The starting design was a 93-residue helical minibinder that rested its third and fourth helices against an arginine-rich surface of large ribosomal subunit protein uL18. All structures and binding changes described here were computed, and none was measured in the laboratory.

Target sequence: MVQSVSAIRRVSRLRRHARLRKKVSGTSERPRLVVNRSARHIHVQLVNDVTGTTVAAASSIEADVRGLQGDKKVRSVRVGQLIAERAKAAGINTVVFDRGGYTYGGRIAALADSVRENGLNF

Starting design: PTLKEELEAKFNEILEEVEANPSKEQYQLIEGVVDEGAEDHEGEEEFEIAFEEMKEDLAEILEDLKKGKIEEFVEDLKDNVEEHLDNIEVVEQ

Predicted complex (target, then binder):
């Protein structure tokens, strides 16, 4: 066999994730709230896909988030608070949530709940 | 038993050894359980996504071991297993 079955399926998954992400797009009125996470950190951006610009961003690497006591979910909640605050300061009340191809559980769910509790609609 | 319960039993057995003797071999046993799970659920998109997420996180956690950050490696591995089991539970429902 030229490649393992696992390697072939990994390539197919990456193409599927890219295709799914292309179906989610943001506008100036409803920017895309895109999530990216690693094992230790979570990042969000509010993107206007029409203009190709980032309206706002927040991350668990920011000093006031890194300094929080608690687990990664506590930091994810704080990131949600920050991005909602920054979105509202930019005049944004409604977004399109893009979970970045991640399972909607754990820190992603905590972030999303926090964003909603802090006034963004999606 | 549920898939979460089955995986939890396999992971907990290995994690007991990780706490006693943290090593690359114990990391590889965790990775093997994840690889087997991914193969067992080929064609099931939500499960494939969850297992791929764990594999990516595990590669990141291995860096703690390579840097000699043994306590961080053990804590991160345990946290990753817990989050993965939560994700599997979500996908099963």
């Amino acid at each position: 066999m030229v490649q393992s079955v696992s390697a072939i399926r990994r390539v197919s998954r990456l193409r599927r994730h890219a295709r799914l992400r292309k179906k989610v797009s943001g506008t100036s009125e409803r920017p895309r709230l895109v999530v990216n996470r690693s094992a230790r950190h979570i990042h969000v951006q509010l993107v206007n896909d029409v203009t190709g610009t980032t309206v706002a961003a927040a991350s668990s690497i920011e000093a006031d988030v890194r300094g929080l006591q608690g687990d990664k979910k506590v930091r994810s909640v704080r990131v949600g608070q920050l991005i909602a605050e920054r979105a509202k300061a930019a005049g944004i009340n409604t977004v399109v949530f893009d979970r970045g191809g991640y399972t909607y559980g754990g820190r992603i769910a905590a972030l999303a709940d926090s964003v909603r509790e802090n006034g963004l609609n999606f | 038993p549920t898939l979460k319960e089955e995986l939890e039993a396999k992971f907990n057995e290995i994690l007991e050894e990780v706490e006693a003797n943290p090593s690359k071999e114990q990391y590889q046993l965790i990775e093997g359980v994840v690889d087997e799970g991914a193969e067992d659920h080929e064609g099931e998109e939500e499960f494939e996504i969850a297992f791929e997420e764990m594999k990516e996180d595990l590669a990141e956690i291995l860096e703690d071991l390579k840097k000699g950050k043994i306590e961080e490696f053990v804590e991160d591995l345990k946290d990753n297993v817990e989050e993965h089991l939560d994700n599997i539970e979500v996908v099963e429902q």

On binder helix 3, Ile49 and Glu53 lay against target Tyr102, and Glu53 hydrogen-bonded to target Thr103. Further along, Asp57 and Asp64 formed salt bridges with target Arg37 and Arg40, respectively, while Glu60 met the loop between those arginines. From helix 4, Asp76 paired with target Arg40, Glu83 paired with target Arg107, and Asn87 touched target Thr103. Each mutant was compared with the parent sequence, meaning the best design up to that point.

## Mutant 1

Glu60→Ser + Glu83→Gly was predicted to be severely damaging. Binder Glu60 had hydrogen-bonded to the backbone of target Ala39, and binder Glu83 had engaged both the backbone and the charge of target Arg107. The mutant could not be placed reliably. Shorter residues may have failed to reach these partners, and glycine may also have loosened helix 4.

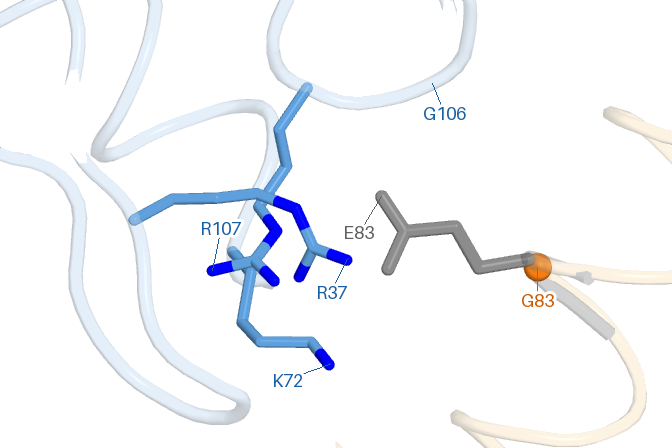
Glu83→Gly is overlaid on the parent pose near target Arg37, Lys72 and Arg107, with the old residue gray, the new orange and the target blue. Throughout, dashed lines are the polar contacts of just the one model drawn; the text follows the consensus of the predictions, so the two can differ.

## Mutant 2

Phe11→Leu + Glu17→Lys made binding far less likely, by the model. Neither helix 1 residue had made steady contact with the target, so contacts did not explain why the mutant lacked a convincing pose.

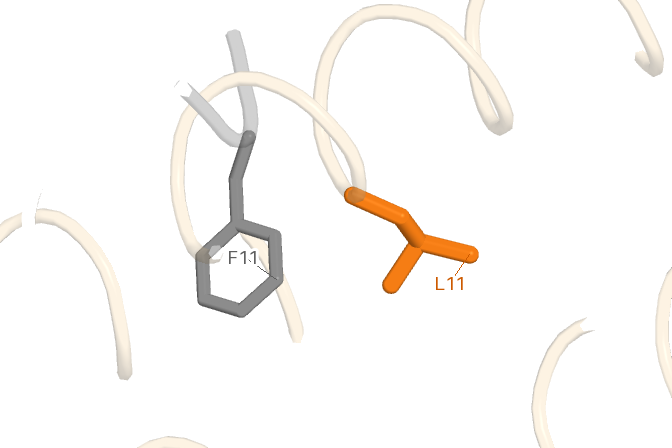
Phe11→Leu is overlaid on the parent pose, with no target residue nearby.

## Mutant 3

The model judged Glu45→Asp + Glu60→Trp damaging. On binder helix 3, Glu45 had no consistent partner, whereas Glu60 had fitted against target Ser38 and Ala39. A bulky indole might have suited this loop poorly, although the mutant's placement was too uncertain to tell.

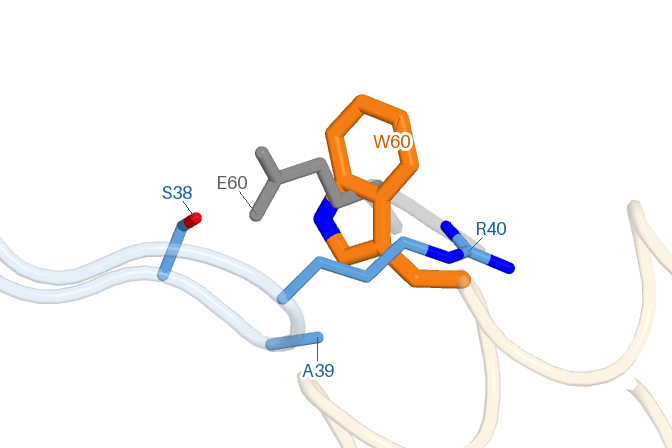
Glu60→Trp appears beside target Ser38, Ala39 and Arg40.

## Mutant 4

Ile49→Val + Glu52→Asp was predicted to be tolerated, and the parent sequence was retained. The smaller Val49 leaned on target Arg16 instead of Tyr102, and Asp52 grazed target Arg9, where Glu52 had lacked a steady partner. Binder Glu60 lost its contact with target Ser38. Both helix 3 mutations preserved side-chain character, which may explain the small net effect.

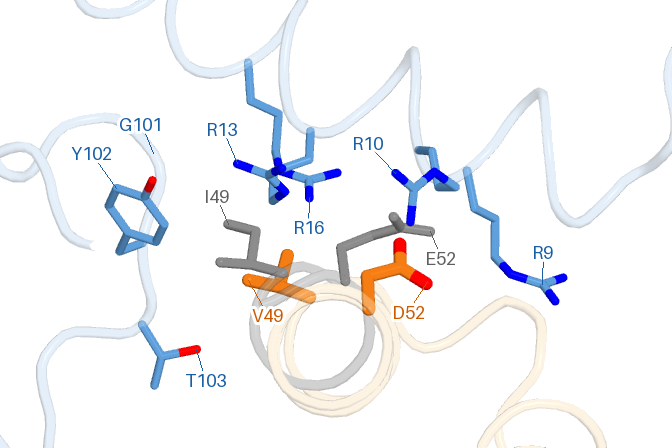
Ile49→Val + Glu52→Asp is shown with target Arg9, Arg16 and Tyr102.

## Mutant 5

With Glu46→Asp + Lys55→Arg, the modelled likelihood of binding fell sharply. Both mutations conserved charge, and neither helix 3 position had steadily touched the target. No dependable pose emerged, and the contacts offered no explanation.

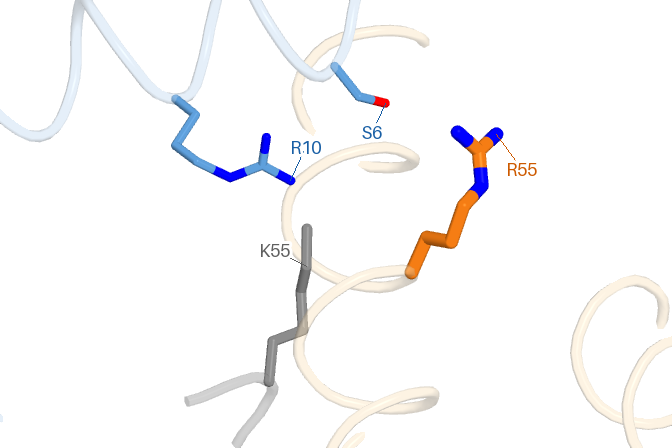
Lys55→Arg is superimposed on the parent pose near target Ser6 and Arg10.

## Mutant 6

Glu42→His + Asp76→Leu was predicted to be highly damaging. Glu42 lay in a binder loop without a regular partner, while Asp76 had formed a salt bridge with target Arg40. Leucine could not supply that charge, but with two mutations and no reliable pose, neither could be singled out.

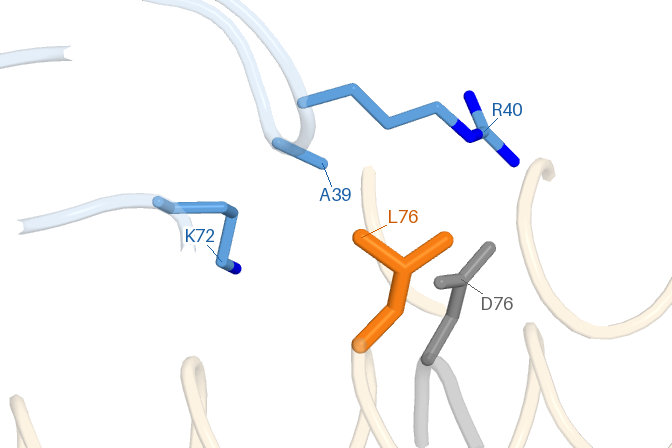
Asp76→Leu is laid onto the parent pose beside target Ala39, Arg40 and Lys72.

## Mutant 7

By the model, Glu53→Tyr + Asp57→Ile was much less likely to bind. The original residues had supplied hydrogen bonds to target Thr103 and a salt bridge to target Arg37. The mutant found no clear position, perhaps because bulkier, more hydrophobic side chains left those polar groups unsatisfied.

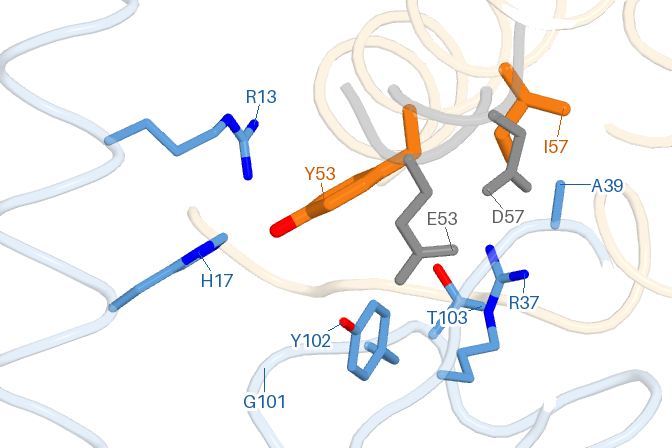
Glu53→Tyr + Asp57→Ile is overlaid on the parent pose near target Arg37, Ala39, Tyr102 and Thr103.

## Mutant 8

Lys4→Arg + Glu53→Gln was predicted to be strongly advantageous and became the parent sequence. Binder position 4, in helix 1, made no steady contact before or after. Gln53 kept the packing against target Tyr102 and the bond to the Thr103 backbone, lost the bond to that threonine's side chain, and added packing against target Arg37.

Elsewhere, binder Asn80 reached target Ala39 and binder Glu83 gained a salt bridge with target Arg37, while binder Glu60 left target Ser38. A neutral amide of similar size to glutamate plausibly suited this site, although Gln53 was not tested alone.

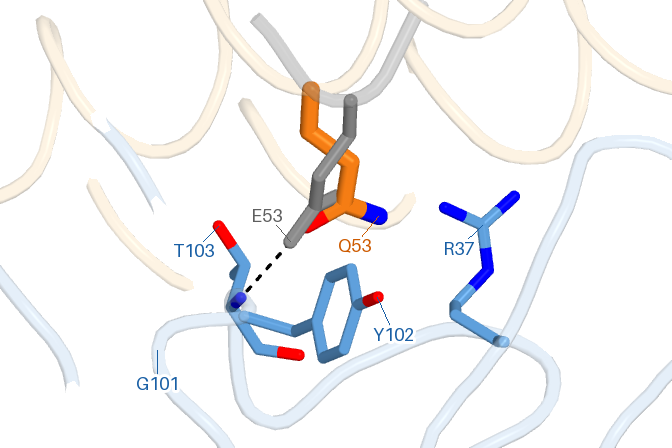
Glu53→Gln is shown among target Arg37, Gly101, Tyr102 and Thr103.

## Mutant 9

Glu6→Arg + Lys55→Arg was computed to be damaging. Binder position 6 had no steady contact, and Arg55, like the lysine, lay against the similarly charged target Arg9. Binder Glu52 gained contact with Arg9, and binder Asp79 and Glu83 paired with target Lys72. However, binder Asn80 lost its hydrogen bond and packing with target Ala39, and Glu83 left target Gly106. These losses may have outweighed the gains.

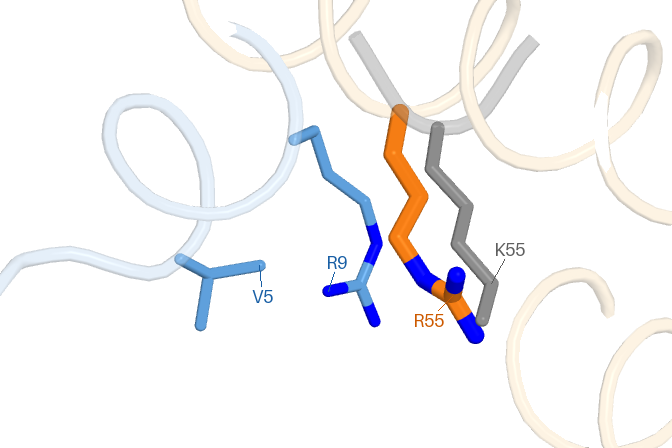
Lys55→Arg appears with target Val5 and Arg9.

## Mutant 10

The prediction for Thr2→Ser + Lys55→Arg was that it would be tolerated, and the parent sequence stayed. Binder position 2 remained without a partner, Arg55 no longer held against target Arg9, and binder Asn87 lost contact with target Gly105. Reduced repulsion may have offset the lost packing. The result suggested that Arg55 alone did not account for Mutant 9.

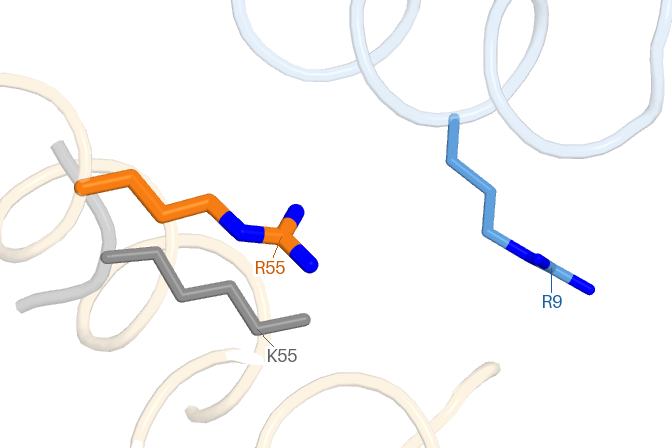
Lys55→Arg is drawn with target Arg9.

## Mutant 11

Glu60→Asp + Asp76→Val left the design far less likely to bind, by the model. Binder Glu60 had bonded to the target Ala39 backbone, and in this parent sequence Asp76 bridged to target Arg40 and Lys72. No trustworthy pose resulted. Aspartate may have been too short, and β-branched valine may have suited helix 4 poorly.

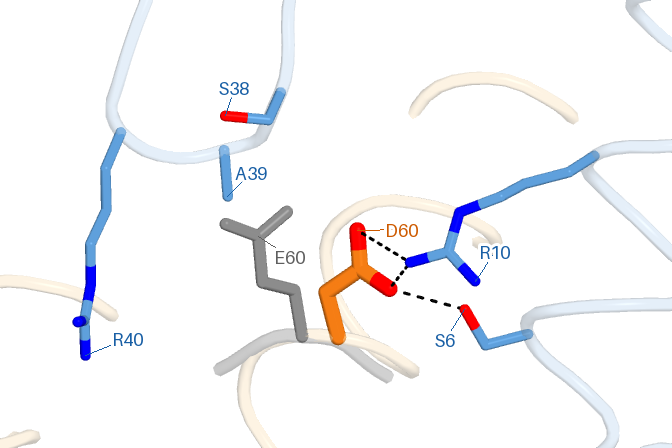
Glu60→Asp is shown near target Ser38, Ala39 and Arg40.

## Mutant 12

Severe damage was predicted for Glu72→Asp + Asn87→Tyr. On binder helix 4, Glu72 had no stable contact, but Asn87 had nestled against target Thr103 and Gly105 and hydrogen-bonded to the Gly106 backbone. The mutant's pose was unresolved, possibly because an aromatic ring could not fit so close to this loop.

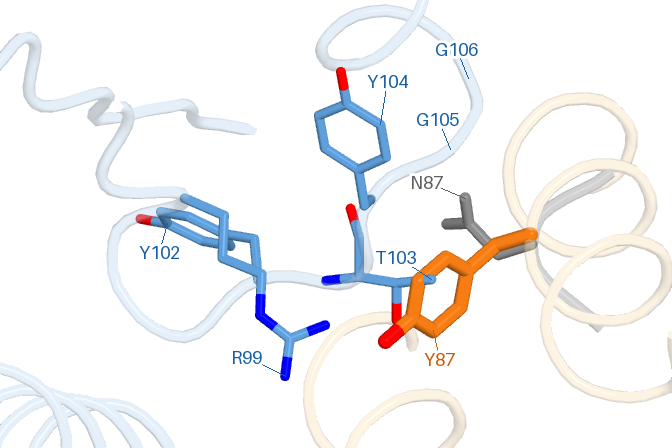
Asn87→Tyr is superimposed on the parent pose beside target Thr103, Gly105 and Gly106.

## Mutant 13

Asp76→Leu + Glu83→Asp was more likely to bind, by the model, and both mutations were carried forward. Leu76 gave up its predecessor's salt bridges and packed against target Ala39 and Arg40. Asp83 kept the bridge to target Arg37 and the bond to the Arg107 backbone, but lost the Arg107 salt bridge and the packing there and at Gly106. Binder Asp57 gained a hydrogen bond to the target Ala39 backbone.

Leu76 had also appeared in Mutant 6, so its presence alone did not decide the outcome. The accompanying mutations or the different parent sequence apparently mattered.

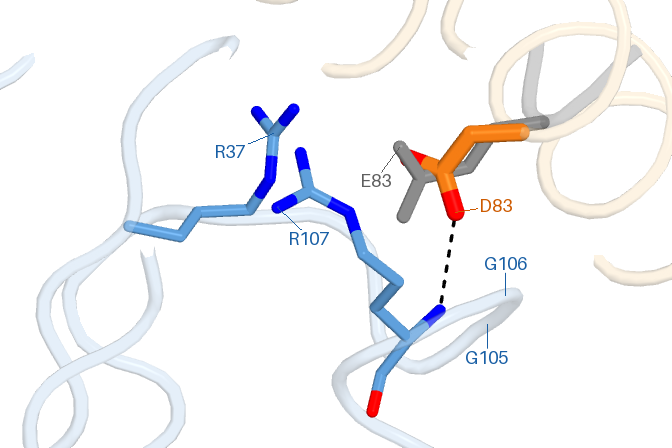
Glu83→Asp appears with target Arg37, Gly105, Gly106 and Arg107.

## Mutant 14

The model rated Glu56→Phe + Asp57→Leu as very damaging. These helix 3 acids had paired with target Arg13 and Arg37, respectively, and Asp57 had also bonded to the target Ala39 backbone. Hydrophobic replacements could make none of those bonds, a likely reason that no settled pose emerged.

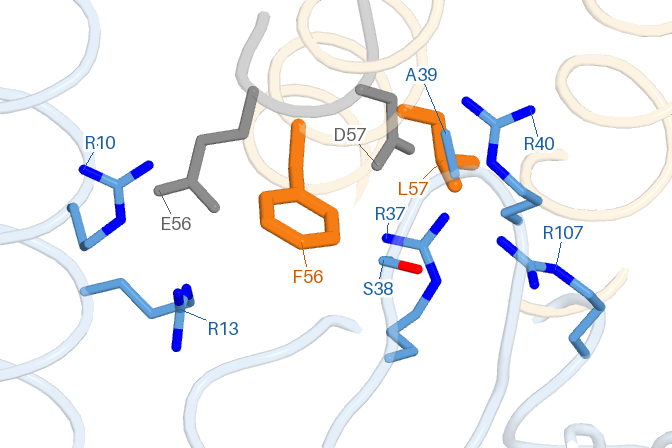
Glu56→Phe + Asp57→Leu is laid onto the parent pose near target Arg13, Arg37 and Ala39.

## Mutant 15

Binding was predicted to be far less likely with Glu46→Ser + Glu56→Lys. In the parent sequence, Glu46 had paired with target Arg99 and Glu56 with target Arg13. The mutant could not be positioned with confidence. Removing both acids, and introducing a positive charge opposite an arginine, probably spoiled the charge match along helix 3.

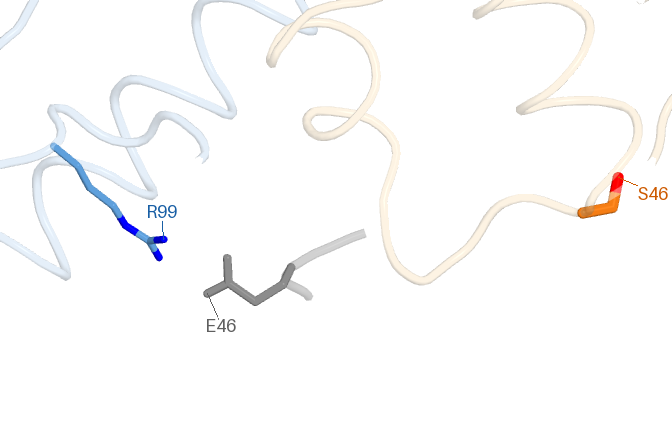
Glu46→Ser is overlaid on the parent pose beside target Arg99.

## Mutant 16

Glu13→Ala + His84→Phe was predicted to be advantageous and entered the parent sequence. Neither binder position, in helices 1 and 4, steadily contacted the target before or after, so contacts did not explain the gain. An effect on the binder's own fold was possible, since alanine favors helices.

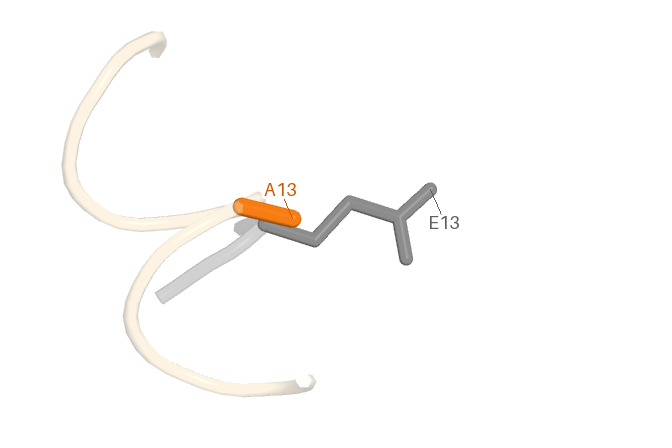
Glu13→Ala is shown with no target residue close enough to draw.

## Mutant 17

Ile49→Gln + Val90→Phe was damaging in the model and was not kept. Binder Ile49 had packed against target Arg16, Tyr102 and Thr103. Gln49 hydrogen-bonded to all three but packed only against Arg16. Binder Phe90 rested on target Tyr104 and Gly105, which valine had merely brushed. Binder Asp83 gained a bridge to target Arg107, while binder Leu76 lost target Ala39. The added contacts may not have repaid the lost nonpolar packing.

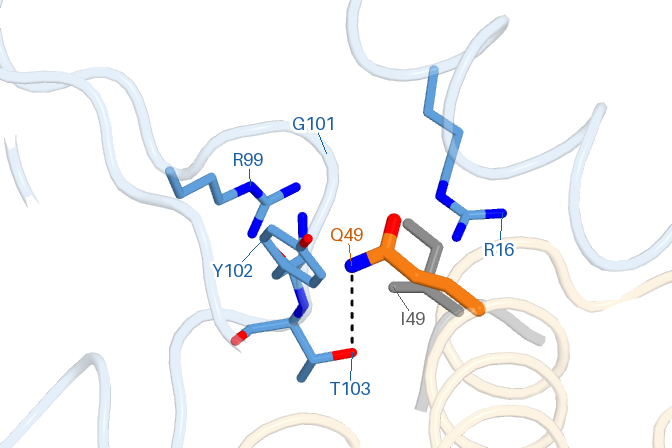
Ile49→Gln is drawn among target Arg16, Arg99, Tyr102 and Thr103.

## What the predictions favored

The best design was Mutant 16, carrying Lys4→Arg + Glu13→Ala + Glu53→Gln + Asp76→Leu + Glu83→Asp + His84→Phe. Its interface was confidently predicted, and by the model it was far more likely to bind than the starting design.

Final sequence: PTLREELEAKFNAILEEVEANPSKEQYQLIEGVVDEGAEDHEGEEEFEIAFEQMKEDLAEILEDLKKGKIEEFVELLKDNVEDFLDNIEVVEQ

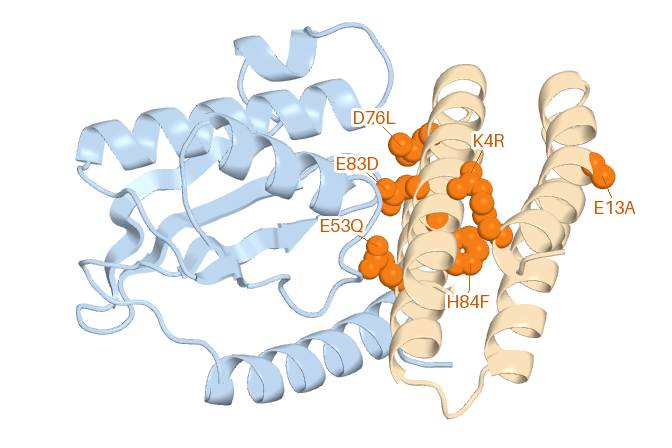
The final complex is shown with the target pale blue, the binder pale orange and the side chains that differ from the start as orange spheres.

The predictions favored an acidic face on helices 3 and 4. Binder Glu45, Glu46, Glu52, Glu56 and Asp64 paired with target Arg19, Arg99, Arg16, Arg13 and Arg40, respectively. Binder Asp57 and Asp83 shared target Arg37, and binder Asp86 met target Lys73.

They also favored polar side chains able to reach the backbone of the target's loops: binder Gln53 at Thr103, Asn87 at Gly106, Asp83 at Arg107, and Asp57, Glu60 and Asn80 at Ala39. Aliphatic residues suited binder position 49, where valine was tolerated, and positions 61 and 76 beside target Ala39, although Leu76 was favored only in combination with Asp83.

The predictions argued against removing the acids at binder positions 46, 56 and 57, shortening Glu60, placing glycine at 83, or putting aromatic rings at 53, 60 and 87. Because every mutation came with a partner, these preferences remained inferences. Overall, the model favored complementary charge and closely fitting backbone hydrogen bonds over added bulk.